Interviewer: A lone histidine sits on a helix beside a hydrophobic patch on our target, a RelE/ParE family toxin from a type II toxin-antitoxin system of an unclassified Stenotrophomonas. The binder is an antibody Fv.

Target: MSNVSTDPCTVELTRNFTRNLSAIEVFLIEHASTEALHVLIRELTGTIVPNLELFPRMGRLLLSHPTRSVQGVQAVTRLSEKLNAIAELGELREYLTSDYLILYVLVNRTVSLLSIRHHQQTSFDMAGHWDAM

Starting design: VH: DVQLQESGPSLVKPSQTLSLTCSVTGDGPRIWQWSWIRKFPGNRLEYMGYVFIFSYTDYNPSLKSRISITRDTSKNQYYLDLNSVTTEDTATYYCANNRLDYWGQGTLVTVSA VL: DIVLTQSPATLSVTPGNSVSLSCRASQSVGIFLHWYQQKSHESPRLLIKYARYLESGIPSRFRGRGRGTRFRLSINSVETEDFGMYFCQQGDTFPLTFGGGTKLEIK

Predicted structure:
Amino acid sequence: MSNVSTDPCTVELTRNFTRNLSAIEVFLIEHASTEALHVLIRELTGTIVPNLELFPRMGRLLLSHPTRSVQGVQAVTRLSEKLNAIAELGELREYLTSDYLILYVLVNRTVSLLSIRHHQQTSFDMAGHWDAM
Amino acid sequence: DVQLQESGPSLVKPSQTLSLTCSVTGDGPRIWQWSWIRKFPGNRLEYMGYVFIFSYTDYNPSLKSRISITRDTSKNQYYLDLNSVTTEDTATYYCANNRLDYWGQGTLVTVSA
Amino acid sequence: DIVLTQSPATLSVTPGNSVSLSCRASQSVGIFLHWYQQKSHESPRLLIKYARYLESGIPSRFRGRGRGTRFRLSINSVETEDFGMYFCQQGDTFPLTFGGGTKLEIK
């Protein structure tokens, strides 16, 4: 009956993202920073997810150029293989907030949140599955 | 598709706790927050609060410490407890998903002596 | 809390005519303003999200516009199934809040 206009994207949380988020919760609780957890969840649900639904390309495009240096060869090969596979499926992007970095992929009209880490952490924890939650 | 259904008593006495259940089918990776909303006589809607994954909750300050929203993932059920009710808590209560695009049918709860 | 003021409170219309409903926010909510329809004995139904995007299955005679503090919902050529309550809702600032509603009724 009616024509559907251009719709916002759908955001999904992968199991690896939820595992990362659980680890951040534990970290924040251990350092008596329950207010920081509150801020994170309100920002995620009230700002980050809506922004990615409307503007899925606002995050920085991660170029799928492998590190070609000696250090790049020493990098986690498994992580590089996962990232390359994801980059073939869609646009691998990074959303930056004041305290967190969120890795996500845009495929068609779906934004899948892959990983989240605090700025003070040294790297994304990518050990989990990027299946839907 | 996602379906939500509220259940619980239709009559509660003042000073008691109002307890409601939201039963959910069709959950998926796109549903990660569950909300309670109520509609008062006179068509005023109030957002009560939500439970997020890992049992994190956030409540409307207007309800202060009277409200509790909890989750039982094994039953795919979400609960509302509202303590110390008065006749002013008489309303139709709805559960809904994170974007408020799937709502239950609502259940009328009357608070009366 | 962000107060949403809807006007008019009641709007009487003959089917076939067009109408426009207003929602004003006490402070800017950007584009995070949504519209719902609620008919008698039914649950609220999301019509428009993020000020202007029609939800799937909503007829194209519904259109939303606005940003910041002023928003409008337009219904082009009202049909008999459109009568009922209309609410705006802001999603910018917790707690989420709703407008007082506009009743659309047959003239």
């Amino acid at each position: 009956m009616s024509n559907v206009s251009t719709d916002p994207c759908t955001v999904e949380l992968t199991r690896n993202f939820t595992r990362n988020l659980s680890a951040i919760e534990v970290f924040l609780i251990e350092h008596a920073s329950t207010e920081a957890l509150h801020v994170l969840i309100r920002e995620l649900t009230g700002t980050i997810v809506p922004n990615l639904e409307l503007f899925p390309r606002m995050g920085r495009l991660l170029l799928s150029h492998p590190t070609r240096s000696v250090q790049g060869v020493q990098a986690v090969t498994r992580l590089s293989e996962k990232l390359n596979a994801i980059a073939e499926l869609g646009e691998l992007r990074e959303y930056l907030t004041s305290d967190y970095l969120i890795l996500y992929v845009l495929v068609n009209r779906t934004v899948s949140l892959l990983s989240i880490r605090h700025h003070q952490q040294t790297s994304f924890d990518m050990a989990g599955h990027w299946d839907a939650m | 598709d996602v379906q939500l259904q509220e259940s619980g008593p239709s009559l509660v006495k003042p000073s008691q706790t109002l307890s409601l259940t939201c039963s959910v089918t069709g959950d998926g990776p796109r549903i990660w927050q569950w909300s309670w909303i109520r509609k008062f006589p006179g068509n005023r809607l109030e957002y009560m609060g939500y439970v997020f994954i890992f049992s994190y909750t956030d409540y409307n300050p207007s309800l202060k410490s009277r409200i509790s929203i909890t989750r039982d993932t094994s039953k795919n059920q979400y609960y509302l407890d509202l303590n110390s009710v008065t006749t002013e808590d008489t309303a139709t209560y709805y559960c809904a998903n994170n974007r408020l695009d799937y709502w239950g049918q609502g259940t009328l709860v009357t608070v009366s002596a | 809390d962000i107060v949403l003021t809807q006007s008019p409170a009641t709007l009487s219309v003959t089917p076939g005519n067009s109408v426009s409903l207003s929602c004003r926010a006490s402070q800017s909510v950007g584009i995070f303003l949504h519209w719902y329809q609620q008919k008698s004995h039914e649950s609220p139904r999301l019509l428009i999200k993020y000020a202007r995007y029609l939800e799937s299955g909503i007829p194209s005679r519904f259109r939303g516009r606005g940003r910041g503090t002023r928003f409008r919902l337009s219904i082009n050529s009202v049909e008999t199934e459109d009568f009922g309550m209309y609410f705006c809702q802001q999603g910018d600032t917790f707690p989420l809040t709703f407008g007082g509603g506009t009743k659309l009724e047959i003239k």

How should I read the comparisons?

Designer: Every structure and binding effect here is inferred by computation, not measured. Each mutant is compared with the template, the best design so far. HC and LC mark the binder's heavy and light chain residues, numbered sequentially along each chain; residues without a prefix are the target's.

Interviewer: What happens with HC R99→K + LC F94→Y?

Designer: HC R99, in CDR-H3, forms a salt bridge with E53, and LC F94, in CDR-L3, rests against R42. The mutant ranks higher and becomes the template. Lysine keeps the salt bridge and tyrosine keeps the packing, so the contacts don't explain the gain, and neither substitution can take the credit alone.

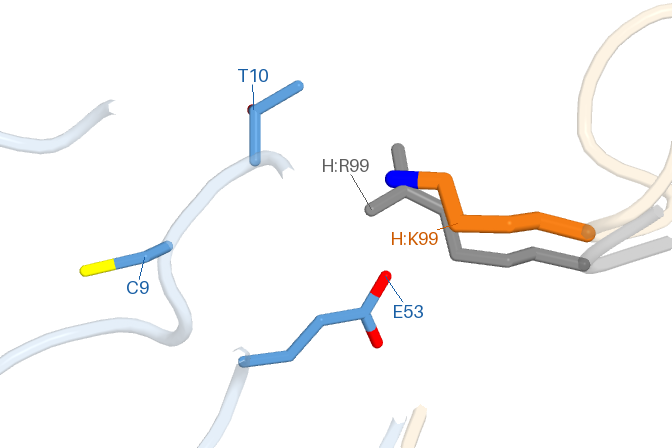
HC R99→K is shown near C9, T10 and E53, with the old side chain gray, the new one orange and target residues blue. Dashes in these pictures mark polar contacts in a single prediction; a bond that most other predictions lack is treated as absent in the text.

Interviewer: And HC W32→F + HC F54→T?

Designer: HC W32, in CDR-H1, lies against L13 and V49, while HC F54, in CDR-H2, meets T18 and S22. Predicted binding is stronger, and both substitutions carry forward. HC F32 keeps the same hydrophobic partners, and HC T54 touches L21 and hydrogen-bonds to E25. A small hydroxyl side chain may suit that acidic spot. The gain comes even though HC P29 loses its backbone hydrogen bond with L13 and HC I53 loosens from T18.

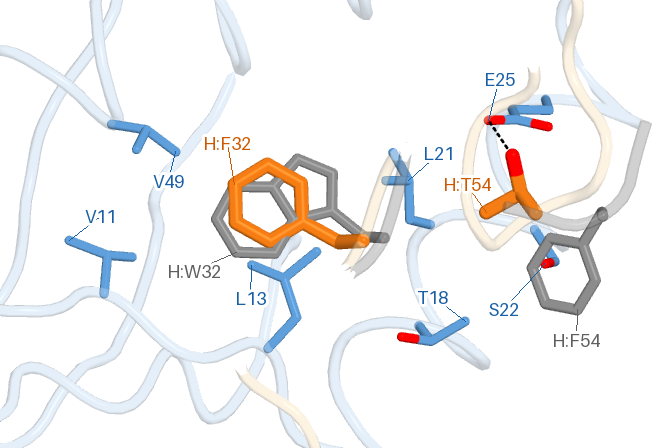
HC W32→F and HC F54→T are shown with L13, T18, L21, S22, E25 and V49.

Interviewer: How does HC T57→I + LC Y94→N fare?

Designer: HC T57, in CDR-H2, only grazes H38, and LC Y94 leans on R42. This mutant ranks far lower. The pose shifts, HC I57 finds no lasting partner, and HC R30 stops packing against E12. LC N94 still meets R42, but may cover the arginine less well than a ring does. The isoleucine could also be responsible.

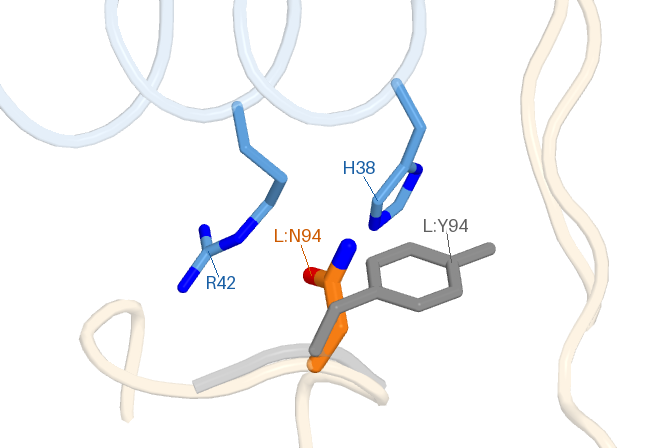
LC Y94→N is shown beside H38 and R42.

Interviewer: What about HC Y50→S alone?

Designer: This CDR-H2 tyrosine makes only glancing contact with I41, R42 and T45. The substitution is predicted to weaken binding greatly. Serine has no stable contact, and the antibody adopts a different pose. The ring probably fills space or supports neighboring loops, a role its light contacts would understate.

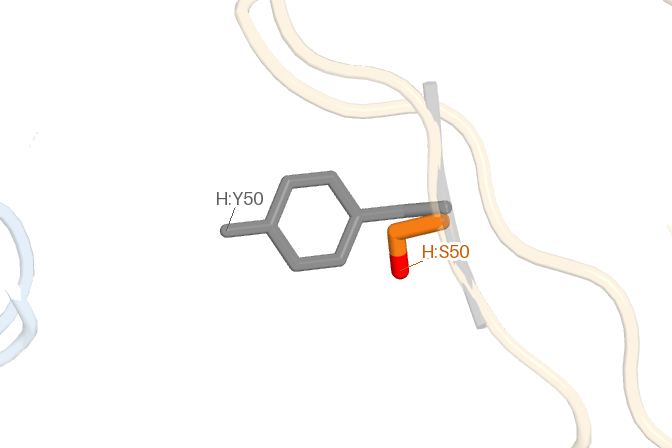
HC Y50→S is shown with the template laid onto the mutant's pose.

Interviewer: What comes of HC Y56→K + LC L54→F?

Designer: HC Y56, in CDR-H2, lies across L37, I41 and that histidine, H38, to which it also hydrogen-bonds. LC L54, in CDR-L2, has no consistent target contact. The mutant is far inferior by the score, with no reliable pose from which to read contacts. A flexible, charged lysine may be a poor cover for this largely hydrophobic patch, though its effect isn't isolated.

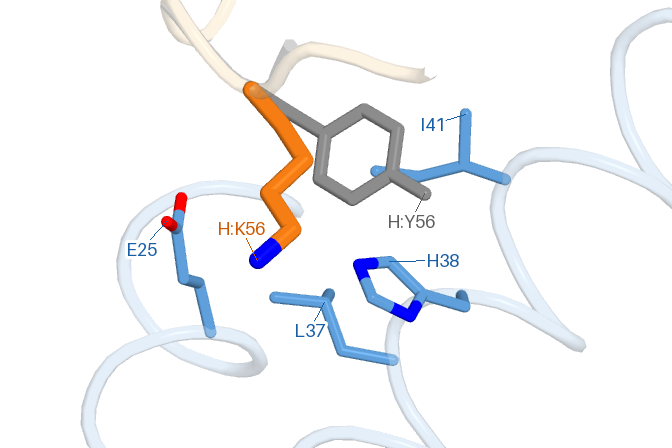
HC Y56→K is shown with E25, L37, H38 and I41.

Interviewer: And HC N98→R?

Designer: HC N98, in CDR-H3, has no regular partner on the target. Arginine is predicted to boost binding and joins the template. It lies along V49 and forms a salt bridge with E53, so its length and charge likely let it use both a hydrophobic residue and a nearby acid. HC P29 also regains its backbone bond with L13 and touches A132, and HC Q33 meets T45, while HC R30 lets go of E12.

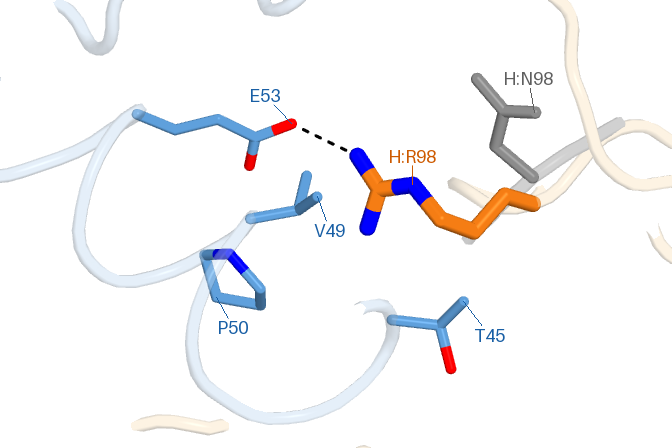
HC N98→R is shown with T45, V49, P50 and E53.

Interviewer: What does HC R30→K + LC F32→L do?

Designer: HC R30, in CDR-H1, touches T10, and LC F32, in CDR-L1, sits against P50. Predicted binding is essentially unchanged, so the template stays. Lysine keeps the T10 contact, while leucine only brushes G46 and P50. New light chain contacts with D7, P8 and L54 may offset that, along with the heavy chain packing lost at A132 and T45.

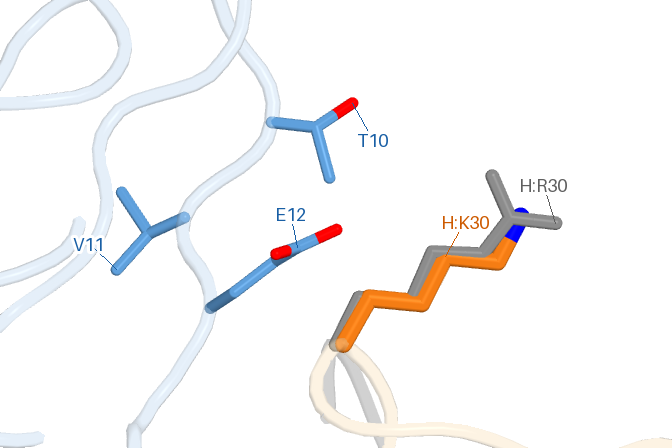
HC R30→K is shown beside T10, V11 and E12.

Interviewer: How about HC D58→Y?

Designer: HC D58, in CDR-H2, forms a salt bridge with R42. The mutant ranks about level and isn't kept. Tyrosine hardly reaches R42, but HC Y50 gains a hydrogen bond to T45, and light chain packing rearranges around P8 and L54. The salt bridge appears replaceable, perhaps because these changes compensate.

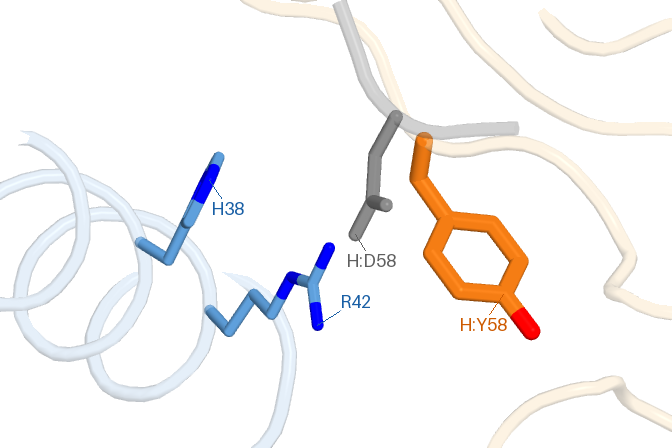
HC D58→Y is shown with H38 and R42.

Interviewer: What follows from HC T54→V + LC Y94→W?

Designer: HC T54 touches L21 and hydrogen-bonds to E25, and LC Y94 rests on R42. Predicted binding is much weaker. Both new residues keep the packing, but valine, though shaped like threonine, has no hydroxyl for E25. HC P29 also loses its hold, meaning its backbone bond with L13 and its packing against E12 and A132. The missing hydroxyl is a plausible cause, as is the bulk of tryptophan.

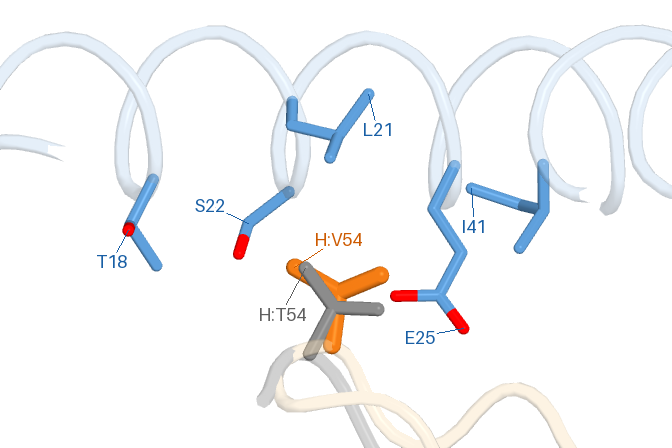
HC T54→V is shown with T18, L21, S22, E25 and I41.

Interviewer: And HC F52→V?

Designer: HC F52, in CDR-H2, nestles among L13, L21, I41, L44 and T45. Valine is predicted to diminish binding sharply. It merely skims I41 and T45, and HC P29 loses its hold, although HC R30 picks up M133. This single substitution suggests that being hydrophobic isn't enough here: the side chain must be large enough to fill the pocket.

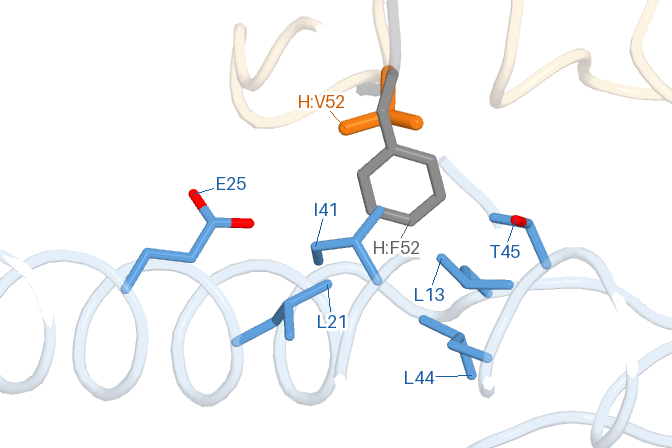
HC F52→V is shown among L13, L21, I41, L44 and T45.

Interviewer: Where does HC R98→Y + LC Y53→K land?

Designer: HC R98 contacts V49 and pairs with E53. LC Y53, in CDR-L2, covers P8 and L54 and hydrogen-bonds to the V4 backbone. The pair ranks far lower. HC Y98 keeps V49 and bonds to the T45 backbone but cannot form the salt bridge, while LC K53 touches only S5. HC P29 disengages as other heavy chain residues meet A132 and M133. Either the lost charge pair or the lost light chain ring could account for the drop.

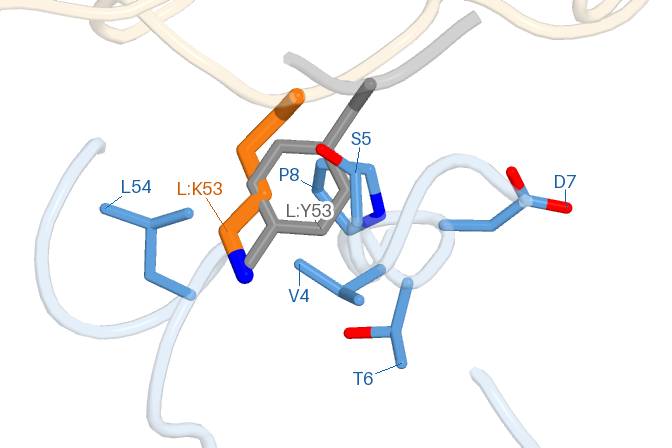
LC Y53→K is shown with V4, S5, P8 and L54.

Interviewer: What about HC F32→G + HC I53→R?

Designer: HC F32 presses against L13 and V49, and HC I53, in CDR-H2, lightly touches L13 and T18. By the score, the mutant is greatly inferior, and it cannot be placed on the target with confidence. Glycine presumably leaves a gap and loosens the loop, while arginine may bring unwelcome charge close to L13.

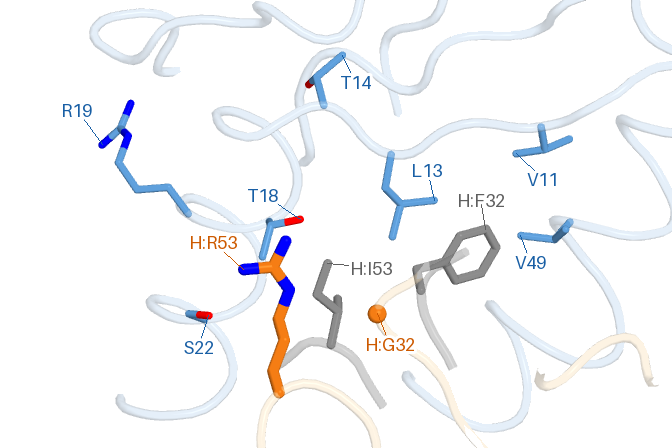
HC F32→G and HC I53→R are shown near L13, T18 and V49, with the mutant laid onto the template's pose.

Interviewer: How does HC Y56→R + HC K99→R compare?

Designer: HC Y56 covers L37, H38 and I41, while HC K99 by now only grazes E53. Together the substitutions are predicted to weaken binding severely, and no dependable pose emerges. This echoes lysine at HC 56 and suggests that positive charge is a poor replacement for the ring, though the return to arginine at HC 99 may contribute.

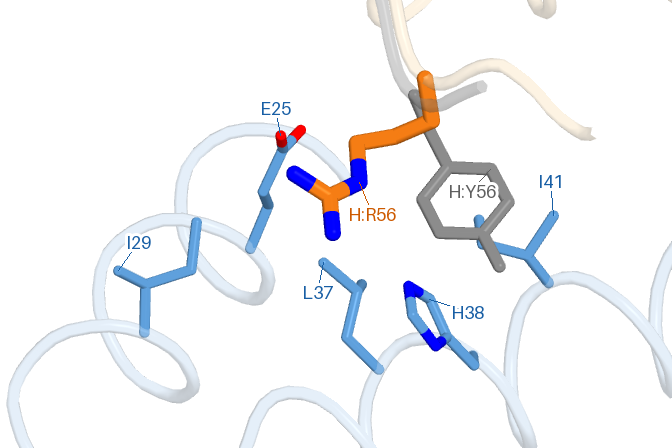
HC Y56→R is shown with E25, I29, L37, H38 and I41.

Interviewer: And HC F32→V + LC Y50→L?

Designer: HC F32 meets L13 and V49. LC Y50, in CDR-L2, lies over P50 and L54 and hydrogen-bonds to E53. Predicted binding is far weaker, and the pose is too uncertain to describe. Both substitutions trade a ring for a smaller aliphatic group, which probably covers less surface, and leucine has no hydroxyl to offer E53.

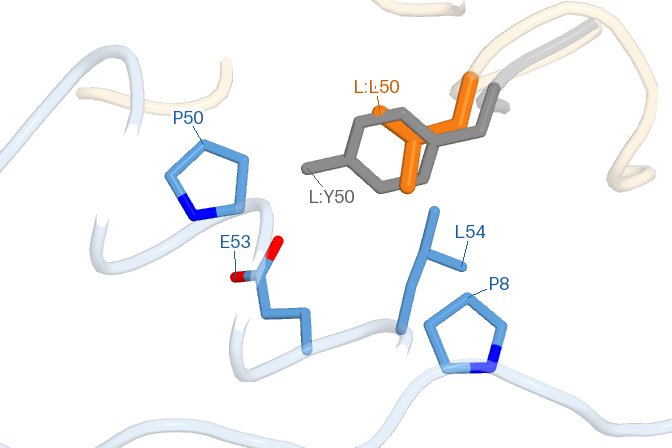
LC Y50→L is shown with P8, P50, E53 and L54.

Interviewer: What happens with HC F32→Y + HC Y56→L?

Designer: HC F32 touches L13 and V49, and HC Y56 spans L37, H38 and I41. The mutant ranks lower. HC Y32 loses V49, while HC L56 keeps the packing without the hydrogen bond. HC P29 loses its hold, though other heavy chain residues gain contacts with H38 and T45. Leucine may partly stand in for the ring, and the added hydroxyl at HC 32 may fit poorly among hydrophobic neighbors.

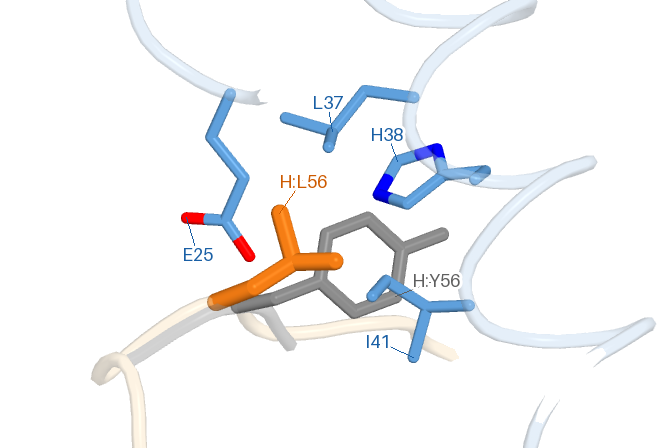
HC Y56→L is shown beside E25, L37, H38 and I41.

Interviewer: How about HC Y56→F + LC Y53→S?

Designer: Besides their packing, HC Y56 hydrogen-bonds to H38 and LC Y53 to the V4 backbone. Predicted binding stays about the same, and the template is retained. Both bonds disappear, as does the contact of HC P29 with A132. HC F56 still covers L37, H38 and I41, and LC S53 touches P8. I infer that the ring matters more than the hydroxyl at HC 56, and that LC 53 can do without one.

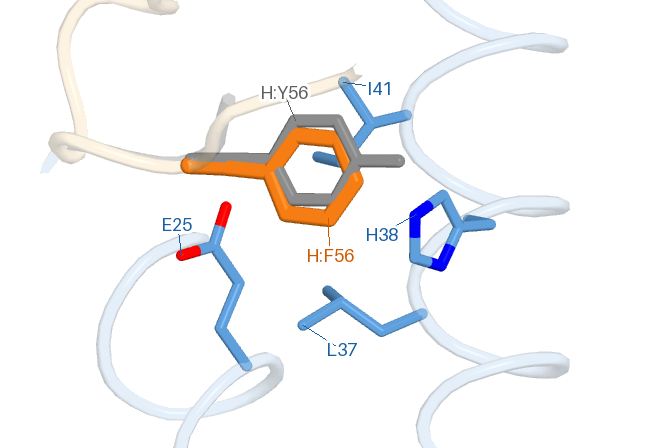
HC Y56→F is shown near E25, L37, H38 and I41.

Interviewer: And HC R30→S + HC Y56→E?

Designer: HC R30 rests on T10, and HC Y56 on L37, H38 and I41. This mutant ranks much lower. Serine has no lasting contact, and HC P29 disengages despite some new packing elsewhere. Glutamate still touches L37 and I41 and hydrogen-bonds to H38, but no longer packs against the histidine. That fits a preference for an uncharged ring, although the serine may share the blame.

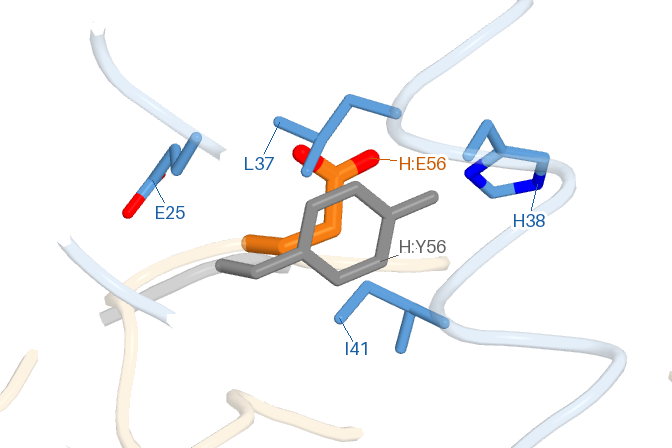
HC Y56→E is shown with E25, L37, H38 and I41.

Interviewer: Which design is best overall?

Designer: The one carrying HC W32→F + HC F54→T + HC N98→R + HC R99→K + LC F94→Y. It ranks far higher than the start, and its interface is predicted with confidence.

Final design: VH: DVQLQESGPSLVKPSQTLSLTCSVTGDGPRIFQWSWIRKFPGNRLEYMGYVFITSYTDYNPSLKSRISITRDTSKNQYYLDLNSVTTEDTATYYCANRKLDYWGQGTLVTVSA VL: DIVLTQSPATLSVTPGNSVSLSCRASQSVGIFLHWYQQKSHESPRLLIKYARYLESGIPSRFRGRGRGTRFRLSINSVETEDFGMYFCQQGDTYPLTFGGGTKLEIK

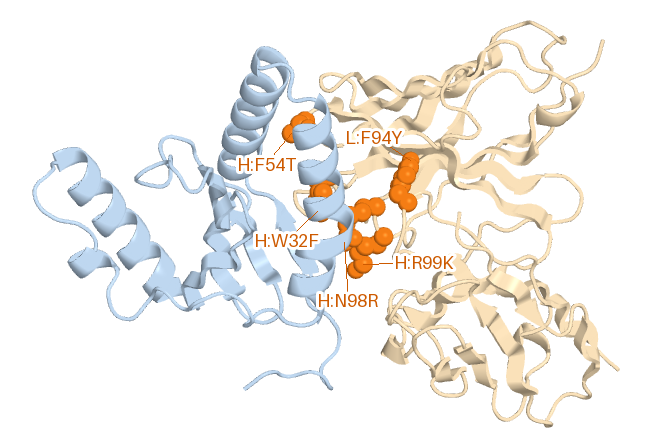
The whole final complex is shown with the target pale blue, the binder pale orange and side chains that differ from the start as orange spheres.

Interviewer: So what does this target want from a binder?

Designer: The predictions favor aromatic rings over its hydrophobic surface and polar partners for its glutamates. Single substitutions give the clearest evidence: phenylalanine at HC 52 for the pocket around L21 and I41, tyrosine at HC 50, apparently to support the pose, and arginine at HC 98 to reach V49 and E53.

Paired substitutions point less firmly to tyrosine or phenylalanine at HC 56 against H38, phenylalanine at HC 32 against L13 and V49, threonine at HC 54 for E25, and tyrosines at LC 50 and LC 94. The HC 58 salt bridge and the LC 53 ring look negotiable.

The predictions argue against shrinking the central rings or placing either charge at HC 56. They also tend to favor keeping the backbone bond between HC P29 and L13, which many lower-ranking mutants lose, although one improved mutant does without it.